# Shaping a nanobody against a bacterial monooxygenase

The target is an antibiotic biosynthesis monooxygenase from Propionibacteriales: MLVISRFRYDEDLADRAQAELESCVSHLSLCTGYLRGTIARALDDQTLWVLTTSWEHVGAYRRAMSSYQIKMHVVPLLSYAIDEPSAYEVIFGEGATVPNEVKARGDDS

The starting binder is a nanobody: QVQLVESGGGSVQPGESLRLSCQASGRDSDILIFAWYRQAPGKQRELVARIFFNGSEIYGDSAWGRFTISRDNTRNTVYLQMTSLNVEDTAVYYCNGFPLDLPALLRFAHYWGRGTQVTVSS

Backbone model:
Amino acid sequence: MLVISRFRYDEDLADRAQAELESCVSHLSLCTGYLRGTIARALDDQTLWVLTTSWEHVGAYRRAMSSYQIKMHVVPLLSYAIDEPSAYEVIFGEGATVPNEVKARGDDS
Amino acid sequence: QVQLVESGGGSVQPGESLRLSCQASGRDSDILIFAWYRQAPGKQRELVARIFFNGSEIYGDSAWGRFTISRDNTRNTVYLQMTSLNVEDTAVYYCNGFPLDLPALLRFAHYWGRGTQVTVSS
């Protein structure tokens, strides 16, 4: 499962953007079922930042978002994220469901 | 779906006070972050104040020292106490809510009220 969040920061706030987003990843990385996270900035727009995280399944992500530590340290920043779809099922590529494992009853997929 | 309904707007003279209220209702209507925004005619909507479910508060520059945000979690309600009002405070004031739980929300959407008019004139 993949989560994408995008944020606007003025160009003179780049250090704050990096620090805030790194703090979010640090808290998320302690959650059960967290796999990886990446912070990036648009090549043609220095004000546009993206946070991508991947999770074992949607249940792990939902549990993380319900925890006190995440509500205190991560969700305040997420409330500033651009209002757009954020949660994605991986259909193809890394983290996609293996076809032979689909028969295993898809309890979490 | 959450509905936000503002009340308490009106006309006052400079130096007077007003208290705005906003109540959240509907299924899964608990709010993690309440906020007040305002928009004067011909201007961009601006942040007035935010309050987190733990009581932490953030104020916009225009509200500093004059306005107080508070919340009553048992009534799912946010308040804005405005004092020392002046003509520059004339605007439509909007309630904003970010939900407490996201299990059904797959985006970072806010709820918005319809707004309440505040008019300060001498």
């Amino acid at each position: 499962m993949l989560v994408i969040s995008r944020f606007r920061y003025d160009e003179d706030l780049a250090d704050r953007a990096q620090a805030e987003l790194e703090s979010c990843v640090s808290h998320l990385s302690l959650c059960t079922g967290y796999l990886r996270g990446t912070i990036a900035r648009a090549l043609d727009d220095q004000t546009l930042w993206v946070l991508t995280t991947s999770w074992e399944h949607v249940g792990a992500y939902r549990r993380a978002m319900s925890s006190y530590q995440i509500k205190m340290h991560v969700v305040p920043l997420l409330s500033y994220a651009i209002d757009e779809p954020s949660a994605y099922e991986v259909i193809f590529g890394e983290g996609a469901t293996v076809p032979n494992e689909v028969k295993a009853r898809g309890d979490d997929s | 779906q959450v509905q936000l309904v503002e009340s308490g707007g009106g006309s006052v003279q400079p130096g007077e006070s007003l208290r705005l209220s906003c109540q959240a209702s509907g299924r899964d209507s608990d709010i993690l972050i309440f906020a007040w925004y305002r928009q004067a005619p011909g201007k961009q909507r601006e942040l007035v104040a935010r309050i987190f479910f733990n009581g932490s508060e953030i104020y916009g520059d225009s509200a500093w020292g004059r306005f107080t945000i508070s919340r009553d979690n048992t009534r799912n309600t946010v308040y804005l106490q405005m004092t020392s009002l002046n003509v520059e405070d004339t605007a439509v004031y909007y309630c904003n809510g970010f939900p407490l739980d996201l299990p059904a929300l797959l985006r970072f959407a806010h709820y918005w009220g319809r707004g309440t008019q505040v008019t300060v004139s001498s």

The site spans a helical stretch of the target, from Val58 to Tyr80, and a loop from Asp83 to Ala87. It mixes hydrophobic side chains with polar and charged ones. The nanobody meets it with all three binding loops, CDR1, CDR2 and especially CDR3.

All structures and outcomes here are computed predictions, not laboratory measurements. Numbering runs sequentially along each chain, without an antibody scheme. Each step makes its substitutions in the best design so far.

## 1. Leu100→Val

In CDR3, the backbone of Leu100 hydrogen-bonds to target Lys71. Does valine render the binder less effective?

No, it is predicted to be more effective, and Val100 is kept. It rests against target Val75, and binder Leu32, Phe98 and Leu105 gain contacts, although binder Asp101 loses its salt bridge to Lys71. The shorter side chain may let the loop settle differently.

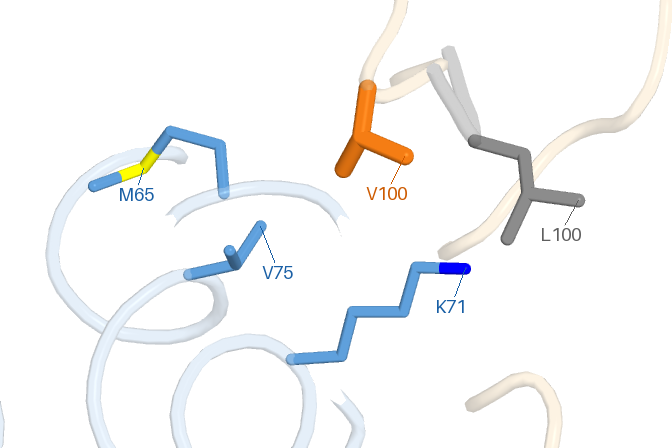
Leu100→Val, with the old side chain gray, the new one orange, and target Met65, Lys71 and Val75 blue. Each close-up shows one of several predicted models, with close polar atoms joined by dashes; the text goes by what most predictions agree on, which may be fewer bonds.

## 2. Leu32→Arg/Val100→Ile

Leu32 in CDR1 touches target Lys71 and shares Val75 with binder Val100. Is binding lower or higher after these substitutions?

Far lower, by prediction, so both are dropped. No reliable bound arrangement emerges. Arginine may repel Lys71, but its effect cannot be separated from isoleucine's.

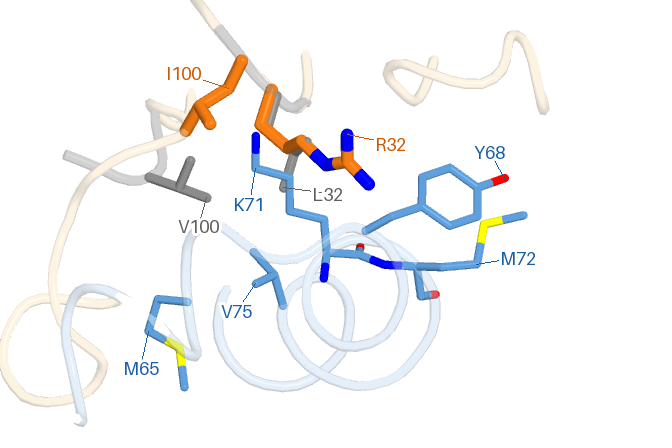
Leu32→Arg/Val100→Ile overlaid on the earlier pose, near target Lys71 and Val75.

## 3. Phe52→Leu/Phe53→Leu

These CDR2 rings lie against target Pro76 and Lys71, respectively. What happens to binding when both become leucine?

It is predicted to deteriorate, and the rings stay. Leu52 touches target Met72 and Pro76, but Leu53 has no lasting partner. Lost aromatic surface at either position could be responsible.

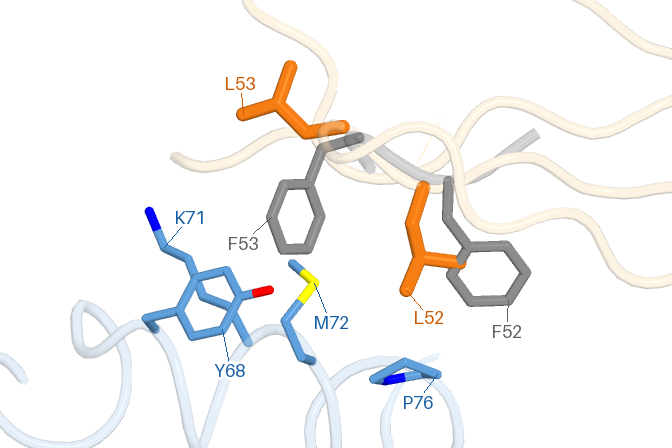
Phe52→Leu/Phe53→Leu with target Tyr68, Lys71, Met72 and Pro76.

## 4. Val100→Phe

Binder Val100 sits against target Val75. Would phenylalanine be preferred here?

No, the best design so far is predicted to bind better. Phe100 contacts target Lys71 instead of Val75, and binder Leu32 and Phe98 each lose a contact. The ring may displace its neighbours in this setting.

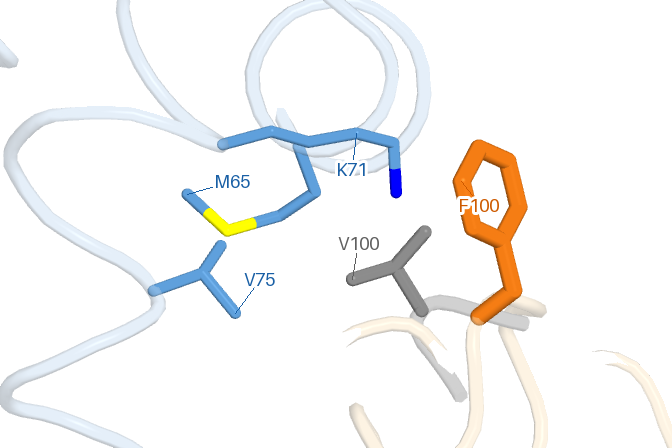
Val100→Phe with target Met65, Lys71 and Val75.

## 5. Leu32→Asp/Phe34→Trp

In CDR1, Leu32 touches target Lys71 and Val75, while Phe34 makes no consistent contact. Does this pair render the binder less effective?

No, predicted binding improves, and both carry forward. Asp32 forms a salt bridge with Lys71, binder Ile33 gains contact with Val75, and Trp34 stays off the target. Charge pairing is a plausible cause, though tryptophan could contribute indirectly.

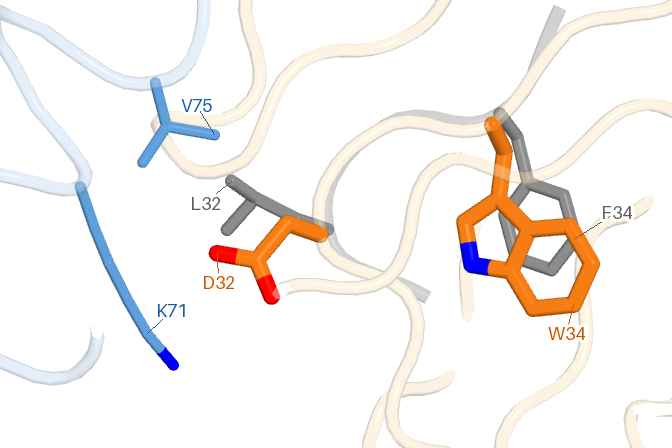
Leu32→Asp/Phe34→Trp with target Lys71 and Val75.

## 6. Gly55→Asp/Leu105→Asn

Gly55 in CDR2 has no regular target partner. Leu105 in CDR3 touches target Tyr61 and Met65, and its backbone bonds to Ser86. Is binding lower or higher after both change?

Predicted binding is much lower, and neither is kept. Neither new residue holds the target, and binder Leu106 loses its backbone pairing with Ser86. Removing hydrophobic contact may be costly, but so may replacing a flexible glycine.

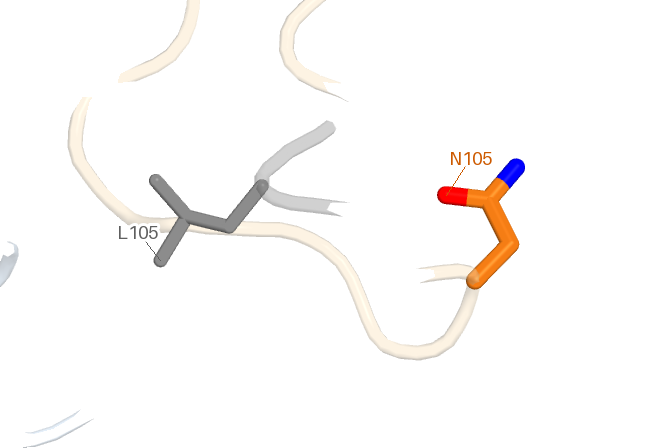
Leu105→Asn, with the old binder overlaid on the new pose and no target residue close enough to draw.

## 7. Ile33→Tyr

Ile33 in CDR1 leans on target Val75. What happens when the binder carries tyrosine there?

Binding is expected to deteriorate sharply, so Ile33 stays. The variant has no convincing placement on the target, perhaps because the long ring cannot fit against the helix.

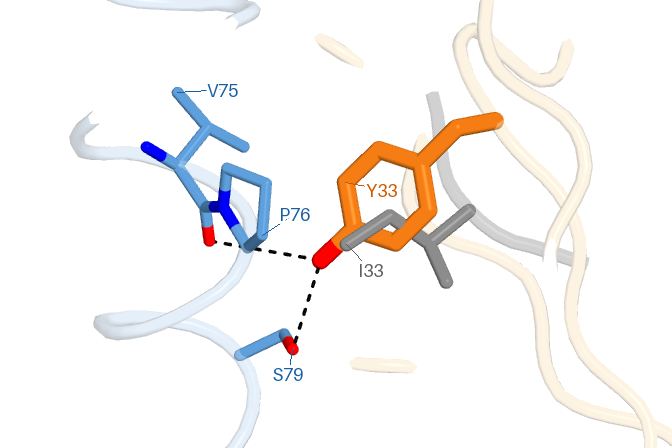
Ile33→Tyr with target Val75, Pro76 and Ser79.

## 8. Val100→Tyr

Binder Val100 now touches target Met65 and Val75. Would the tyrosine variant be preferred?

No, the two are predicted to bind about equally, and valine stays. Tyr100 moves to target Lys71, while binder Leu102 gains a contact and others lose theirs. These changes may cancel, so a ring here is not always a penalty.

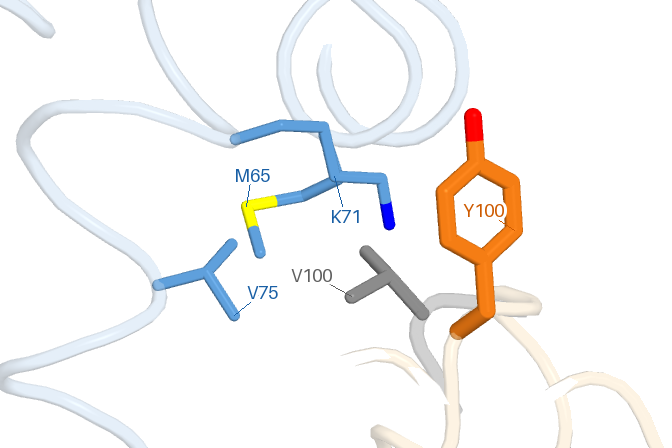
Val100→Tyr with target Met65, Lys71 and Val75.

## 9. Arg50→Trp

Arg50 in CDR2 lies against target Tyr80 and hydrogen-bonds to it. Does tryptophan render the binder less effective?

Yes, far less effective in the prediction, and Arg50 stays. No dependable complex emerges. A rigid, bulky ring probably cannot reproduce arginine's reach and hydrogen bonding.

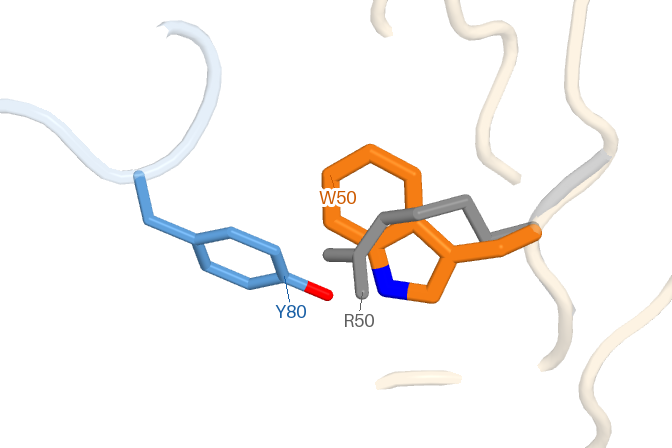
Arg50→Trp overlaid on the earlier pose, beside target Tyr80.

## 10. Phe98→Val/Leu102→Ile

In CDR3, Phe98 covers target Val75, Leu78 and Ser79, while Leu102 only grazes target Val58 and Arg62. Is binding lower or higher after these substitutions?

It is predicted to be far lower, and both are discarded. The binder's placement becomes uncertain. Valine may leave a hydrophobic patch underfilled, although Ile102 could share the blame.

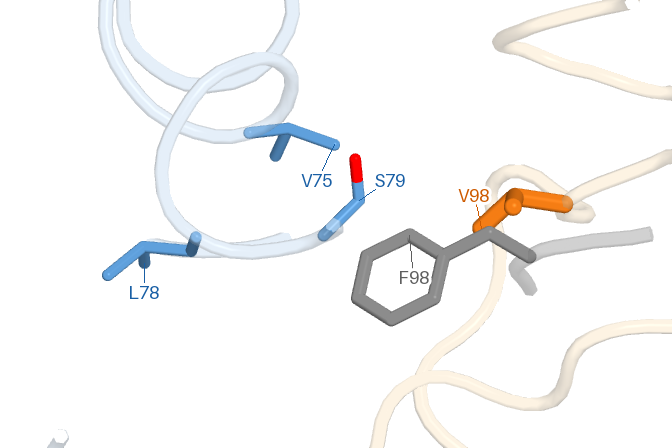
Phe98→Val with target Val75, Leu78 and Ser79.

## 11. Asn54→Gly

Asn54 in CDR2 touches target Met72. What happens to binding when its side chain is removed?

Binding is predicted to improve, and Gly54 is kept. It only brushes Met72, so contacts do not explain the gain. Glycine may allow a more relaxed turn in the loop.

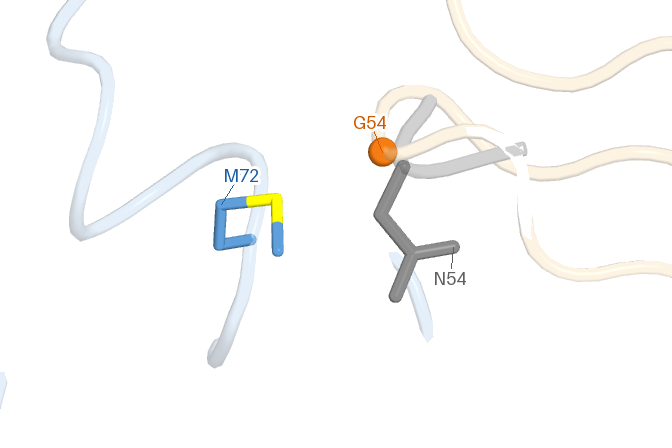
Asn54→Gly with target Met72.

## 12. Ala104→Thr/Arg107→Asn

In CDR3, Ala104 has no stable target contact. Arg107 forms a salt bridge with target Asp83 and lies along Glu84 and Pro85. Would this variant be preferred?

Yes, it is predicted to bind better, and both substitutions are kept. Asn107 touches Pro85 and hydrogen-bonds to the backbone of target Ser86 and Ala87, while Thr104 skims target Arg62. Binder Asp101 gains bonds to target Ser66 and Lys71, and binder Pro103 to Arg62. This polar network may outweigh contacts lost by binder Leu105 and Leu106, but neither substitution can be credited alone.

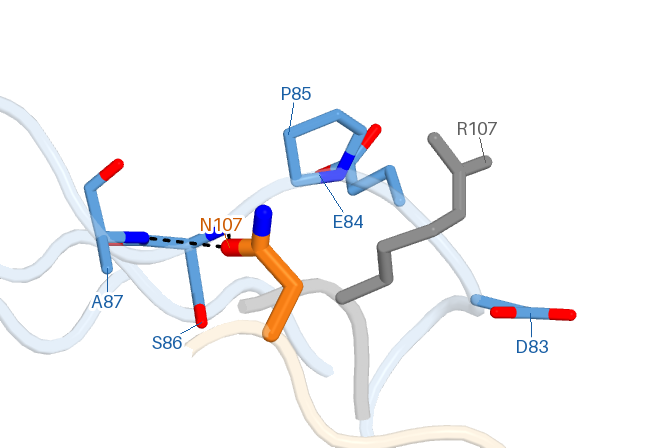
Arg107→Asn with the target loop from Asp83 to Ala87.

## 13. Phe52→Tyr/Phe108→Arg

Binder Phe52 touches target Pro76, and Phe108 in CDR3 nestles among target Tyr61, Met65 and Leu78. Does this pair render the binder less effective?

Yes, predicted binding falls steeply, and neither is kept. Tyr52 adds a hydrogen bond to target Tyr80. Arg108 bonds to target Ser5 and Ser86 but leaves Tyr61 and Met65. The new bonds may not repay placing a charge in hydrophobic surroundings, though this step cannot separate the substitutions.

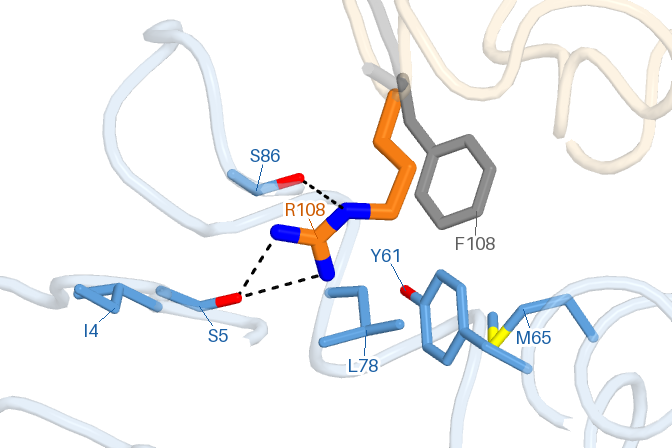
Phe108→Arg with target Ser5, Tyr61, Met65, Leu78 and Ser86.

## 14. Asp32→Gln

Binder Asp32 holds a salt bridge with target Lys71. Is binding lower or higher with neutral glutamine?

Much lower, as modelled, so Asp32 stays. Gln32 still touches Lys71 but cannot pair charges with it, which suggests that the negative charge matters more than contact alone.

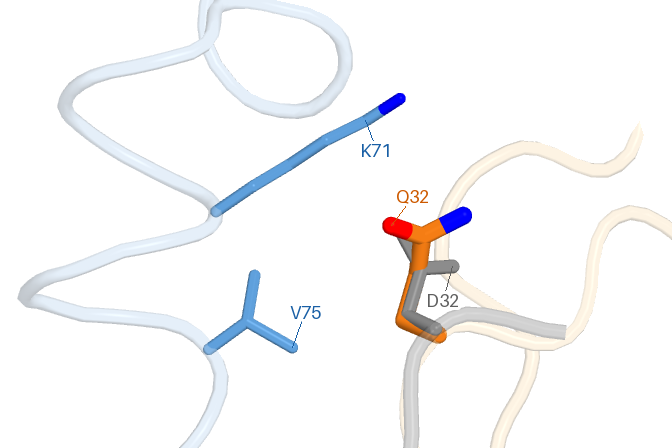
Asp32→Gln with target Lys71 and Val75.

## 15. Phe108→Arg

Binder Phe108 still sits among target Tyr61, Met65 and Leu78. What happens when arginine arrives on its own?

Predicted binding deteriorates greatly, and Phe108 stays. Arg108 makes only glancing contact with target Met65, Asp83 and Ser86. This substitution alone is enough for a loss like that in step 13, probably because the patch needs a hydrophobic partner.

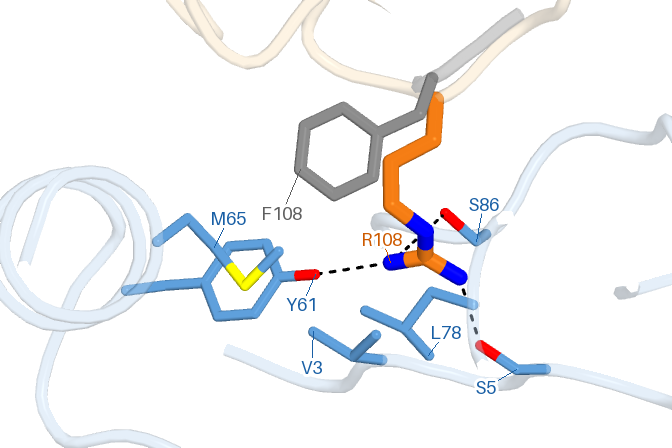
Phe108→Arg with target Tyr61, Met65, Leu78 and Ser86.

## 16. Pro103→Asp

The backbone of Pro103 in CDR3 hydrogen-bonds to target Arg62. Would aspartate be preferred?

No, the proline design is predicted to bind better and is retained. Asp103 keeps the backbone bond but forms no salt bridge with Arg62. The loop may lose useful stiffness for little return.

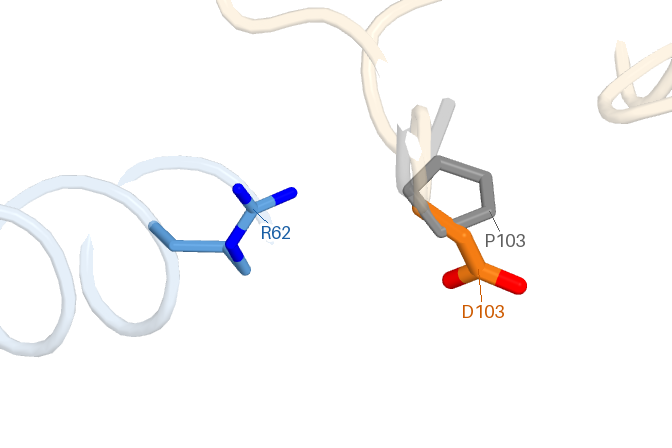
Pro103→Asp with target Arg62.

## 17. Phe53→Leu

Phe53 in CDR2 now spans target Tyr68, Lys71 and Met72. Does leucine render the binder less effective?

Yes, it is predicted to be far less effective, and Phe53 stays. Leu53 scarcely reaches Lys71, and binder Asp32 and Phe108 each lose a contact. The broad ring seems to cover a surface that leucine cannot, consistent with step 3.

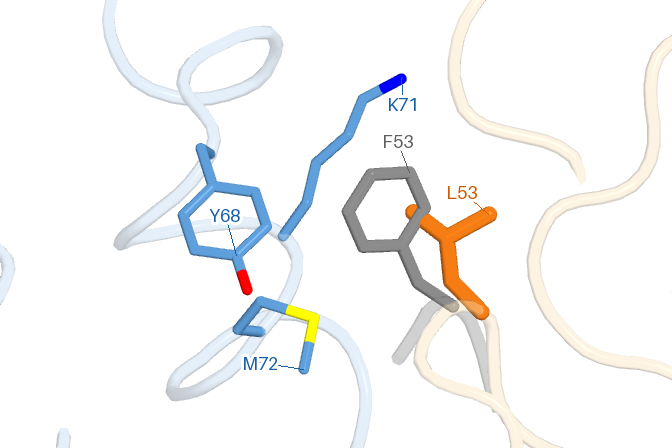
Phe53→Leu with target Tyr68, Lys71 and Met72.

## What this target wants from a binder

The best design overall comes from step 12 and is predicted to bind far better than the start, with a confidently modelled interface. It carries Leu32→Asp/Phe34→Trp/Asn54→Gly/Leu100→Val/Ala104→Thr/Arg107→Asn.

Its sequence is: QVQLVESGGGSVQPGESLRLSCQASGRDSDIDIWAWYRQAPGKQRELVARIFFGGSEIYGDSAWGRFTISRDNTRNTVYLQMTSLNVEDTAVYYCNGFPVDLPTLLNFAHYWGRGTQVTVSS

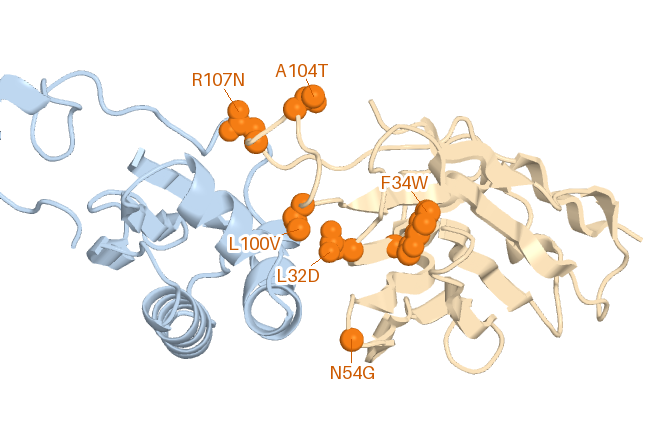
The final complex, with the target pale blue, the binder pale orange and side chains that differ from the start as orange spheres.

The predictions favor hydrophobic cover for the target's helices. Binder Phe53 lies on Tyr68, Lys71 and Met72, binder Phe98 on Val75 and Leu78, and binder Phe108 on Tyr61, Met65 and Leu78. The binder's compact Ile33 and Val100 suit target Val75.

Around this core, they favor a negative charge at binder position 32 facing target Lys71, and arginine at 50 facing target Tyr80. Glycine at binder position 54 and proline at 103 are preferred, possibly for loop shape. Binder Asn107 bonds to the target loop's backbone, though it is tested only alongside Thr104.

They argue against bulky rings at binder positions 33 and 50, a smaller side chain at 53, arginine at 108 and loss of the charge at 32. Rings at 100 bring no predicted gain.